The starting design was a nanobody set against a mostly helical patch of bacterial dihydropteroate synthase, an enzyme of folate synthesis. Nothing was tested in an assay, so every structure and binding effect described here is a model's prediction.

Target: MKIGNFKFDLENRTAVVGIVNLTDDSFSGDGIGSDIDKALNLIKLFTDSGVDIIDLGAESTRPKSLYENVIEISENQEIDRVVSVIENLRKISDVPVSIDTRKSKVAHEAVKAGANIINDISMLEYDDEMIEVVKSSSIPYILTHNKPLETNNSVAEQVKIDLIEKIDYLDSNGVDSNKIILDPGFGFNKNYEQNIELHRNLDQICNLGIPVLVGTSRKSFLGEIAGSVSIEEREEISIASVIVCREKGAKLFRVHDAAAVKNLLEFIEKLS

Starting nanobody: EVQLVESGGGLVQAGGSLRLSCVASGISVEKSAIAWYRQPPGNERDWVATIFKKLSSVADSVKGRFTVSRDNAKNTLYLQMNSLEPEDTATYYCWDYRNKIWGQGTLVTVSS

The predicted pose of the binder on its target:
């Protein structure tokens, strides 16, 4: 798959996607806010470590119903933050950038500034104009499963059914499946048991023949495994989740400690 | 008008095989995501298989026994069912994802 100026052999190799969070209200402890120098320094740490892709986002995905102090920024503030980072980054690096946004205008402006992937966790359900940005940009799109599960199928089966429906929708709008990366949506509209079942049966999704991206890093359901664990303790479990998902056939791993995960996966791939 | 017409159902002994057909009109099976579902007596419809271009997938309960395929020239979808078991007894339906259209169904009865 071509992403920016790079060609990724996702049949035979994995890619690490390093999270760069520009929000002010990170509950995972990773929010940088609008500090461009901190963002560029983190990106440099990732690229120096061999991290393949940078996932950049400025919108909090925390449920407002559960958190009384969630600070929401305007669409224009979101654009200003992501575009400023991308424009400054492009002065010094061509590293692939994935833009994490549900908003078509943010995605459009980020692509104009040099983003190479659209990462939309809403399954095209948030912004009706997103499909036109995906179509016109001709860059890869991450299709994330993020809807309530129907109960008459297994978790993996229902995720496949729902993803295929959106793959068909994208195709009918001129977006071919060779531009799609699938994300099974760990932690999105899924309870603890459903996330565990999805891990166990992830191979069913990977066997669709479209590259699968996994984003389990520091998610709250990981904290339920041994009662409740801190965000730091979730990091260890996040790495275990990455290894399990890799063995099931996942190819891209969206993680916070991307330098460490890249080193670990390089070691594992040498042993295979 | 979009229509899906299933056929090939019938009575078969356990361990036997059947091939179901789903003839489409108003859509192209080459360019469309189409699924097989089944409804056992007194139960909800369960997903069985989907085909879309190069992509195909089957439910775990029928993996290794059922195969989905198509003939683009005849605009027809097939479900090849091998090693049939009594629990495979159901009315089998085609489903078109885009138009949300069901066929009329074809009954498969597997006797012990």
């Amino acid at each position: 798959m071509k992403i920016g100026n790079f060609k990724f052999d996702l049949e035979n190799r994995t890619a690490v996607v390093g999270i760069v969070n520009l929000t002010d209200d990170s509950f995972s402890g990773d929010g940088i806010g609008s500090d461009i120098d901190k963002a560029l320094n983190l990106i440099k740490l990732f690229t120096d470590s061999g991290v393949d892709i940078i996932d950049l986002g400025a919108e909090s995905t925390r449920p407002k119903s559960l958190y009384e102090n969630v600070i929401e920024i305007s669409e224009n503030q979101e654009i200003d933050r992501v575009v400023s980072v991308i424009e400054n980054l492009r002065k010094i690096s061509d590293v692939p950038v994935s833009i994490d946004t549900r908003k078509s205008k943010v995605a459009h402006e980020a692509v104009k500034a040099g983003a190479n992937i659209i990462n939309d966790i809403s399954m095209l359900e948030y912004d009706d104009e997103m499909i036109e940005v995906v179509k016109s940009s001709s860059i890869p799109y991450i299709l994330t499963h993020n809807k309530p599960l129907e109960t008459n199928n297994s978790v993996a089966e229902q995720v496949k059914i729902d993803l295929i429906e959106k793959i068909d929708y994208l195709d009918s709008n001129g977006v071919d499946s060779n531009k799609i990366i699938l994300d099974p949506g760990f932690g999105f509209n899924k309870n603890y048991e459903q996330n565990i079942e999805l891990h166990r049966n992830l191979d069913q999704i990977c066997n669709l023949g479209i590259p699968v991206l996994v984003g389990t890093s520091r998610k709250s359901f990981l904290g339920e495994i041994a009662g409740s664990v801190s965000i730091e303790e979730r990091e260890e479990i996040s790495i275990a989740s990455v290894i399990v998902c890799r063995e099931k056939g996942a190819k891209l791993f969206r993680v916070h400690d991307a330098a460490a995960v890249k080193n670990l996966l390089e070691f594992i791939e040498k042993l295979s | 008008e979009v229509q899906l017409v299933e056929s090939g159902g019938g009575l078969v002994q356990a361990g036997g095989s059947l091939r179901l057909s789903c003839v489409a009109s108003g859509i192209s099976v080459e360019k469309s995501a189409i699924a097989w579902y089944r409804q056992p007596p007194g139960n909800e419809r369960d997903w069985v298989a989907t085909i879309f271009k190069k992509l195909s997938s089957v439910a775990d309960s029928v993996k290794g026994r059922f195969t989905v395929s198509r003939d683009n020239a005849k605009n027809t979808l097939y479900l090849q069912m091998n090693s049939l078991e009594p629990e495979d007894t159901a009315t089998y339906y085609c489903w078109d994802y885009r138009n949300k259209i069901w066929g009329q169904g074809t009954l498969v009865t597997v006797s012990s």

Residues are numbered sequentially along each chain, not by an antibody scheme. The nanobody's CDR2 lay across one target helix, with Thr50 and Leu55 against the target's Ile164 and Phe52 against its Ile167, Asp168 and Asp171. In the same loop, Lys53 formed a salt bridge with Asp171, and Ser57 hydrogen-bonded to the target's Lys160.

From CDR3, Tyr97 rested on the target's Ile164 and Glu165, while Arg98 paired with Asp168. Ala33 of CDR1 also met Asp168. The framework contributed too, with Trp47 covering the target's Glu157 and Ile161, and Asp60 hydrogen-bonding to its Glu157 and Gln204. This design was the first template, the best so far, against which a variant was judged.

## Alanine at position 32

With S32A, in CDR1, the modelled interface improved. Ser32 had only grazed the target's Asp168, and alanine made no lasting contact. Elsewhere, the binder's Arg98 settled against Asp168 and added a salt bridge to Asp171. The benefit may therefore have been indirect, though the contacts do not show how removing a hydroxyl brought it about. This variant became the template.

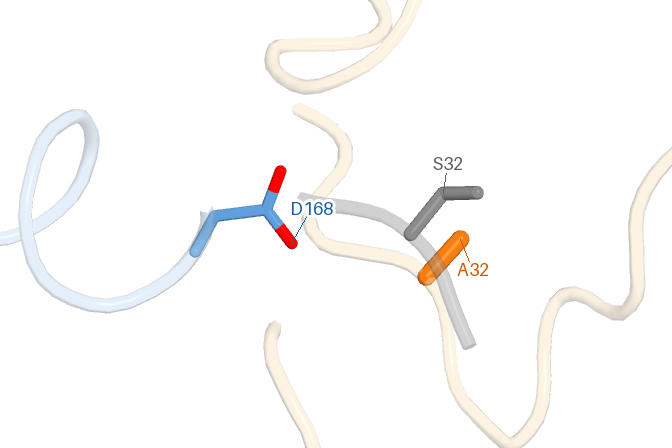
S32A beside the target's Asp168, with the old side chain in gray, the new one in orange and target residues in blue. In every panel, a dashed line is a polar contact in that particular model; a bond that most other predictions lack is treated as absent in the text.

## Arginine at position 53

The CDR2 substitution K53R was predicted to bind far worse. Lys53 had formed a salt bridge with the target's Asp171, but the arginine variant could not be placed reliably. Since both residues are positive, charge alone was apparently not enough, and arginine's broader tip may have fitted poorly. The template kept its lysine.

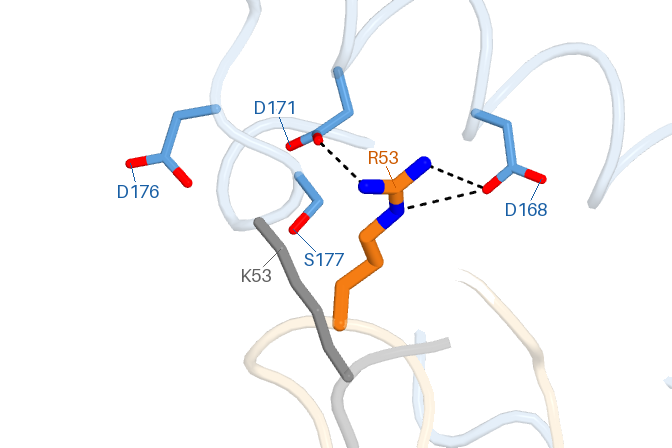
K53R with the target's Asp168, Asp171, Asp176 and Ser177.

## Asparagine at position 53

K53N left predicted affinity about level. The short, neutral asparagine gave up the salt bridge and only brushed the target's Asp171 and Ser177. The nanobody also took a different pose, so the tie said little about whether lysine was dispensable in the original one. The template stayed as it was.

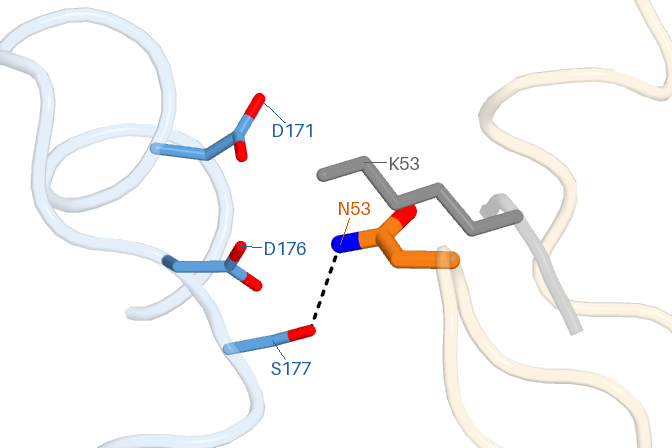
K53N near the target's Asp171, Asp176 and Ser177.

## Leucine at position 97

Predicted affinity fell sharply with Y97L, in CDR3. Tyr97 had lain against the target's Ile164 and Glu165, and with leucine no dependable binding arrangement emerged. Leucine is hydrophobic but lacks tyrosine's flat ring and hydroxyl, which plausibly suit a spot where nonpolar and acidic residues meet. It was set aside.

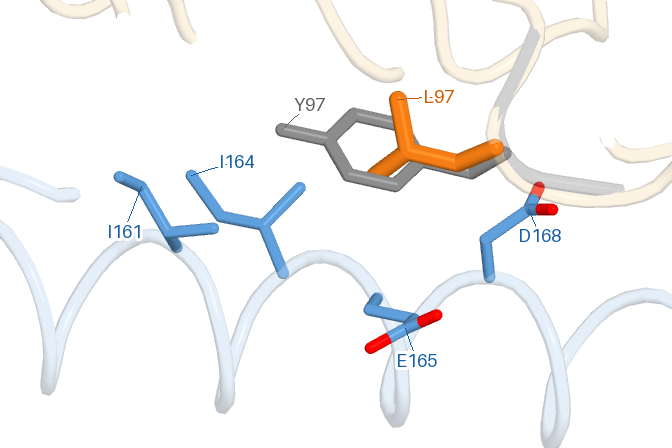
Y97L laid onto the template's pose, with the target's Ile161, Ile164, Glu165 and Asp168.

## Tyrosine at position 98

R98Y, also in CDR3, was expected to hurt badly. Arg98 had made salt bridges with the target's Asp168 and Asp171, a backbone hydrogen bond with Asp168 and contact with Ser172. The variant's position on the target was uncertain. Tyrosine offers bulk but no positive charge, a likely handicap beside these aspartates, and arginine was retained.

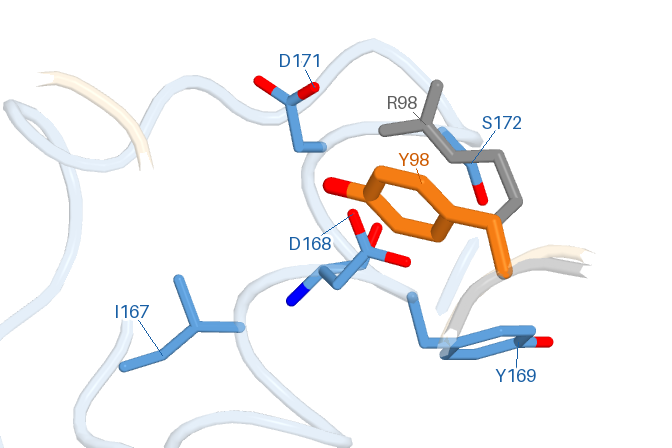
R98Y overlaid on the template's pose, among the target's Ile167, Asp168, Tyr169, Asp171 and Ser172.

## Asparagine at position 52

The modelled interface deteriorated greatly with F52N, in CDR2. The ring of Phe52 had covered the target's Ile167, Asp168 and Asp171, whereas the variant yielded no trustworthy pose. A small polar amide probably could not replace that broad nonpolar surface. Phe52 stayed.

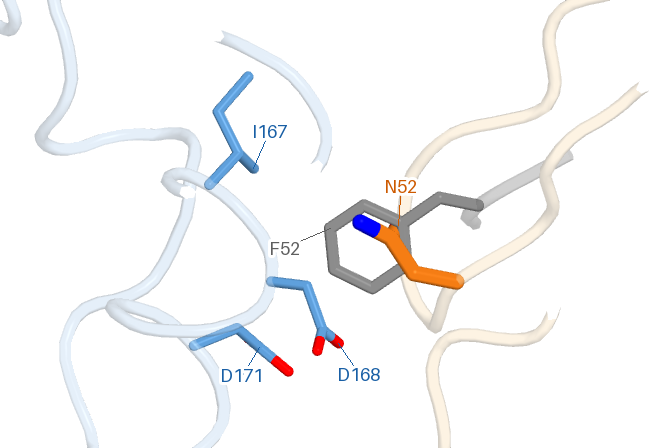
F52N with the target's Ile167, Asp168 and Asp171.

## Threonine at position 57

S57T, further along CDR2, was predicted to bind much worse. Ser57 had hydrogen-bonded to the target's Lys160, while threonine sat against its Gly209 in an altered pose. Threonine keeps the hydroxyl and adds only a methyl group, and the contacts do not explain why that cost so much. It was not carried forward.

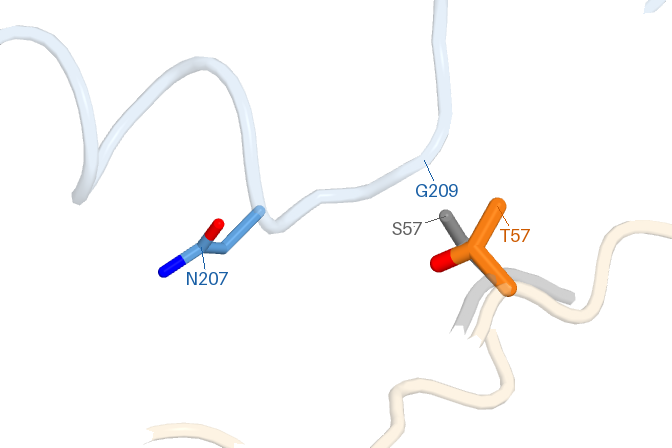
S57T near the target's Asn207 and Gly209, with the template laid onto the new pose.

## Phenylalanine at position 97

Y97F made little difference to predicted binding. The pose changed, however, and the ring left the target's Ile164 and Glu165 for its Lys160, Asn207 and Leu208. Given the leucine result, an aromatic ring seems useful here, although the shift prevents a clean reading of the hydroxyl's role. Tyr97 remained in the template.

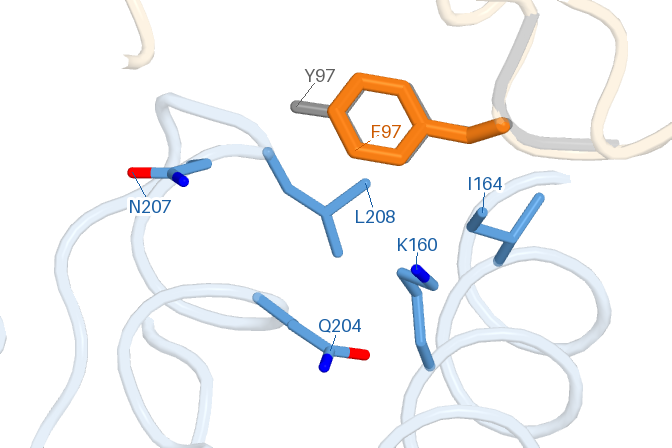
Y97F with the target's Lys160, Ile164, Gln204, Asn207 and Leu208, the template being overlaid on the new pose.

## Glutamine at position 57

With S57Q, predicted affinity fell steeply. Serine's hydrogen bond to the target's Lys160 gave way to a complex too uncertain to interpret. Glutamine can also form hydrogen bonds, so that ability alone did not appear to satisfy this site. The template was unchanged.

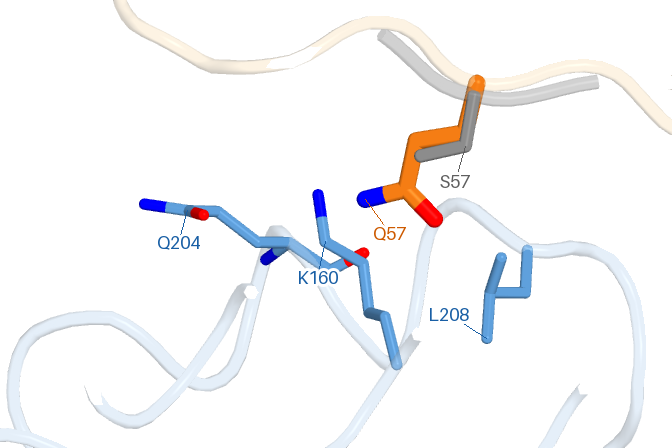
S57Q laid onto the template's pose, near the target's Lys160, Gln204 and Leu208.

## Histidine at position 52

F52H was expected to hurt severely. Where phenylalanine had rested on the target's Ile167, Asp168 and Asp171, histidine left the nanobody without a credible placement. Its ring is aromatic but smaller and more polar, which suggests, as asparagine did, that nonpolar coverage mattered. Phenylalanine was kept.

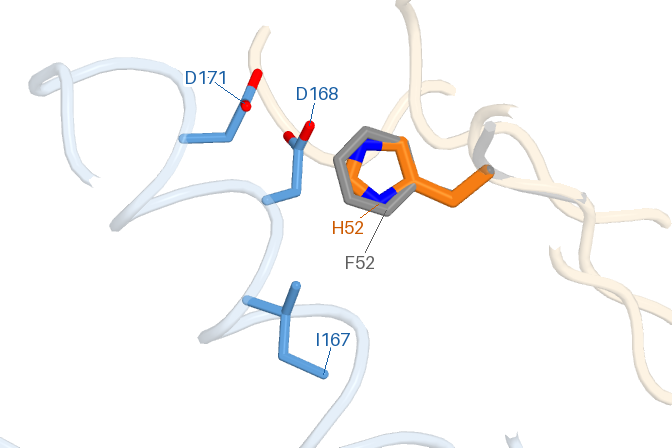
F52H superimposed on the template's pose, with the target's Ile167, Asp168 and Asp171.

## Isoleucine at position 57

With S57I, the modelled interface improved greatly. Isoleucine traded serine's hydrogen bond to the target's Lys160 for close contact with both Lys160 and Ile164. The binder's Phe52 also reached Ile164, and its Ala33 gained a backbone hydrogen bond to Asp168. In exchange, the binder's Trp47, Leu55 and Asp60 lost contacts with Lys160, Ile164 and Gln204, respectively.

Lysine has a long hydrocarbon stem, which together with Ile164 can offer a greasy surface. Isoleucine probably suited that surface in a way the polar threonine and glutamine did not. Branching alone is an unlikely explanation, as threonine is branched too. The S32A/S57I design became the template.

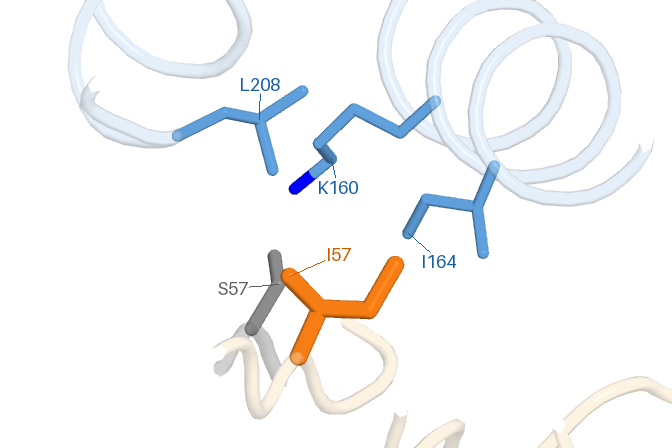
S57I with the target's Lys160, Ile164 and Leu208.

## Leucine at position 98

R98L was predicted to bind far worse. In the new template, Arg98 paired with the target's Asp168 and leaned on Ser172, but no convincing complex was found with leucine. Aliphatic and aromatic replacements had now both fared poorly, pointing to the lost positive charge as a likely cause. Arg98 stayed.

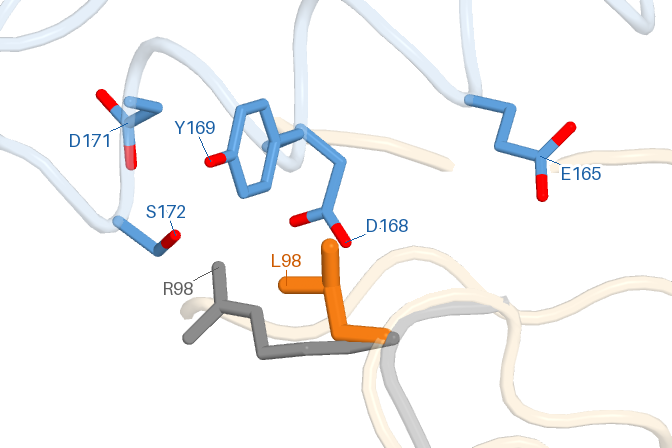
R98L laid onto the template's pose, with the target's Glu165, Asp168, Tyr169, Asp171 and Ser172.

## Isoleucine at position 55

The CDR2 substitution L55I was expected to help. Leu55 had pressed against the target's Leu208, while isoleucine only skimmed Ile164, Leu208 and Ile210. The position remained hydrophobic beside a hydrophobic patch, but these lighter contacts do not account for the gain. The substitution joined S32A/S57I in the template.

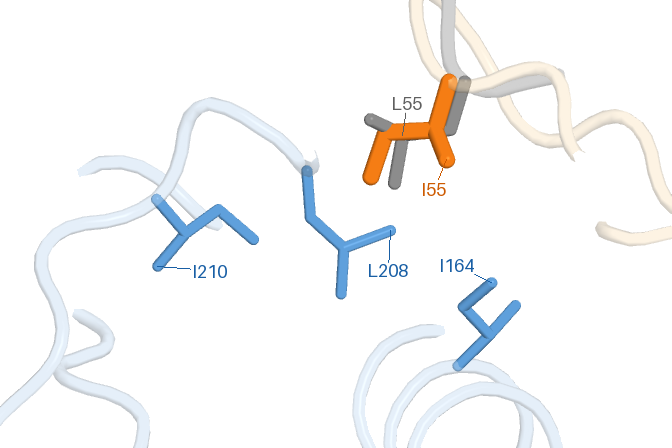
L55I near the target's Ile164, Leu208 and Ile210.

## Lysine at position 52

F52K made predicted affinity fall. Phe52 had spanned the target's Ile164, Ile167, Asp168 and Asp171. Lysine lost Ile167 but kept the others and formed salt bridges with both aspartates, while the binder's Ile55 gained contact with Ile164.

Those charge pairs may explain why the drop was milder than with asparagine or histidine, although the template had changed since. Even so, they apparently did not repay the loss of the ring, and Phe52 was retained.

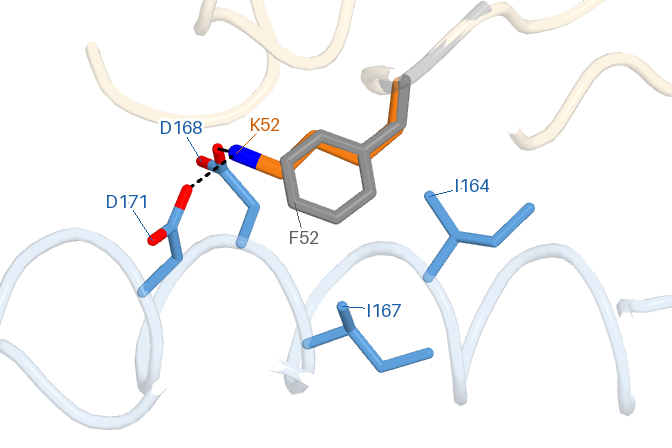
F52K with the target's Ile164, Ile167, Asp168 and Asp171.

## Asparagine at position 53, on a later template

When K53N was added to S32A/L55I/S57I, the modelled interface deteriorated. The salt bridge to the target's Asp171 disappeared, and asparagine found no steady partner. The same substitution had earlier been neutral, but with a change of pose that may have masked the loss. Lys53 was kept.

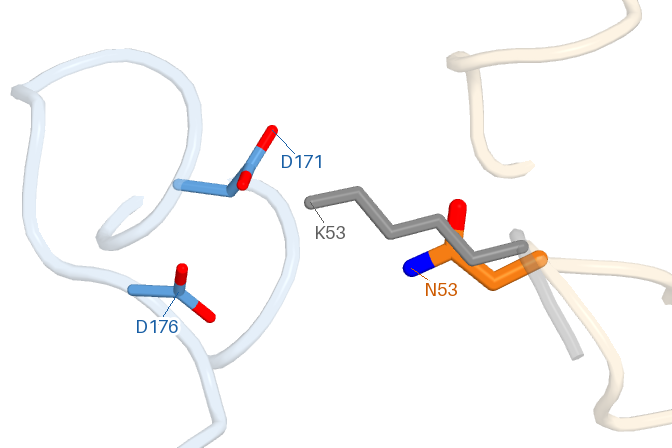
K53N beside the target's Asp171 and Asp176.

## What the predictions favor on this target

The best design overall was S32A/L55I/S57I, which had a confidently modelled interface and was predicted to bind far better than the start.

Final nanobody: EVQLVESGGGLVQAGGSLRLSCVASGISVEKAAIAWYRQPPGNERDWVATIFKKISIVADSVKGRFTVSRDNAKNTLYLQMNSLEPEDTATYYCWDYRNKIWGQGTLVTVSS

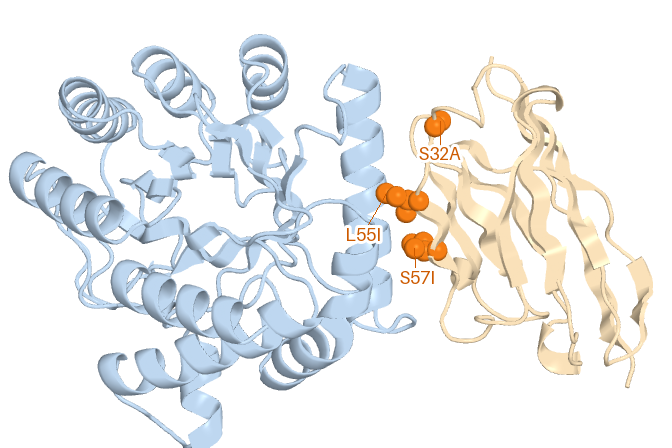
The whole final complex, with the target in pale blue, the binder in pale orange and the side chains that differ from the start as orange spheres.

The predictions favor hydrophobic cover along the target's helix. On the binder, that means isoleucine at 57 against the target's Lys160 and Ile164, phenylalanine at 52 over Ile164 and Ile167, and an aromatic ring at 97, where tyrosine met Glu165. Alanine at 32 and isoleucine at 55 are also preferred, for less clear reasons.

They also favor positive charges facing the acidic residues, with the binder's Lys53 at Asp171 and Arg98 at Asp168 and Asp171. In the final model, its Lys100 paired with Glu165 as well. That position was never varied, nor were the binder's other contact residues, Ala33, Trp47, Thr50 and Asp60.

The predictions argue against polar or charged replacements at 52, neutral ones at 98, leucine at 97, threonine or glutamine at 57, and either arginine or asparagine in place of Lys53.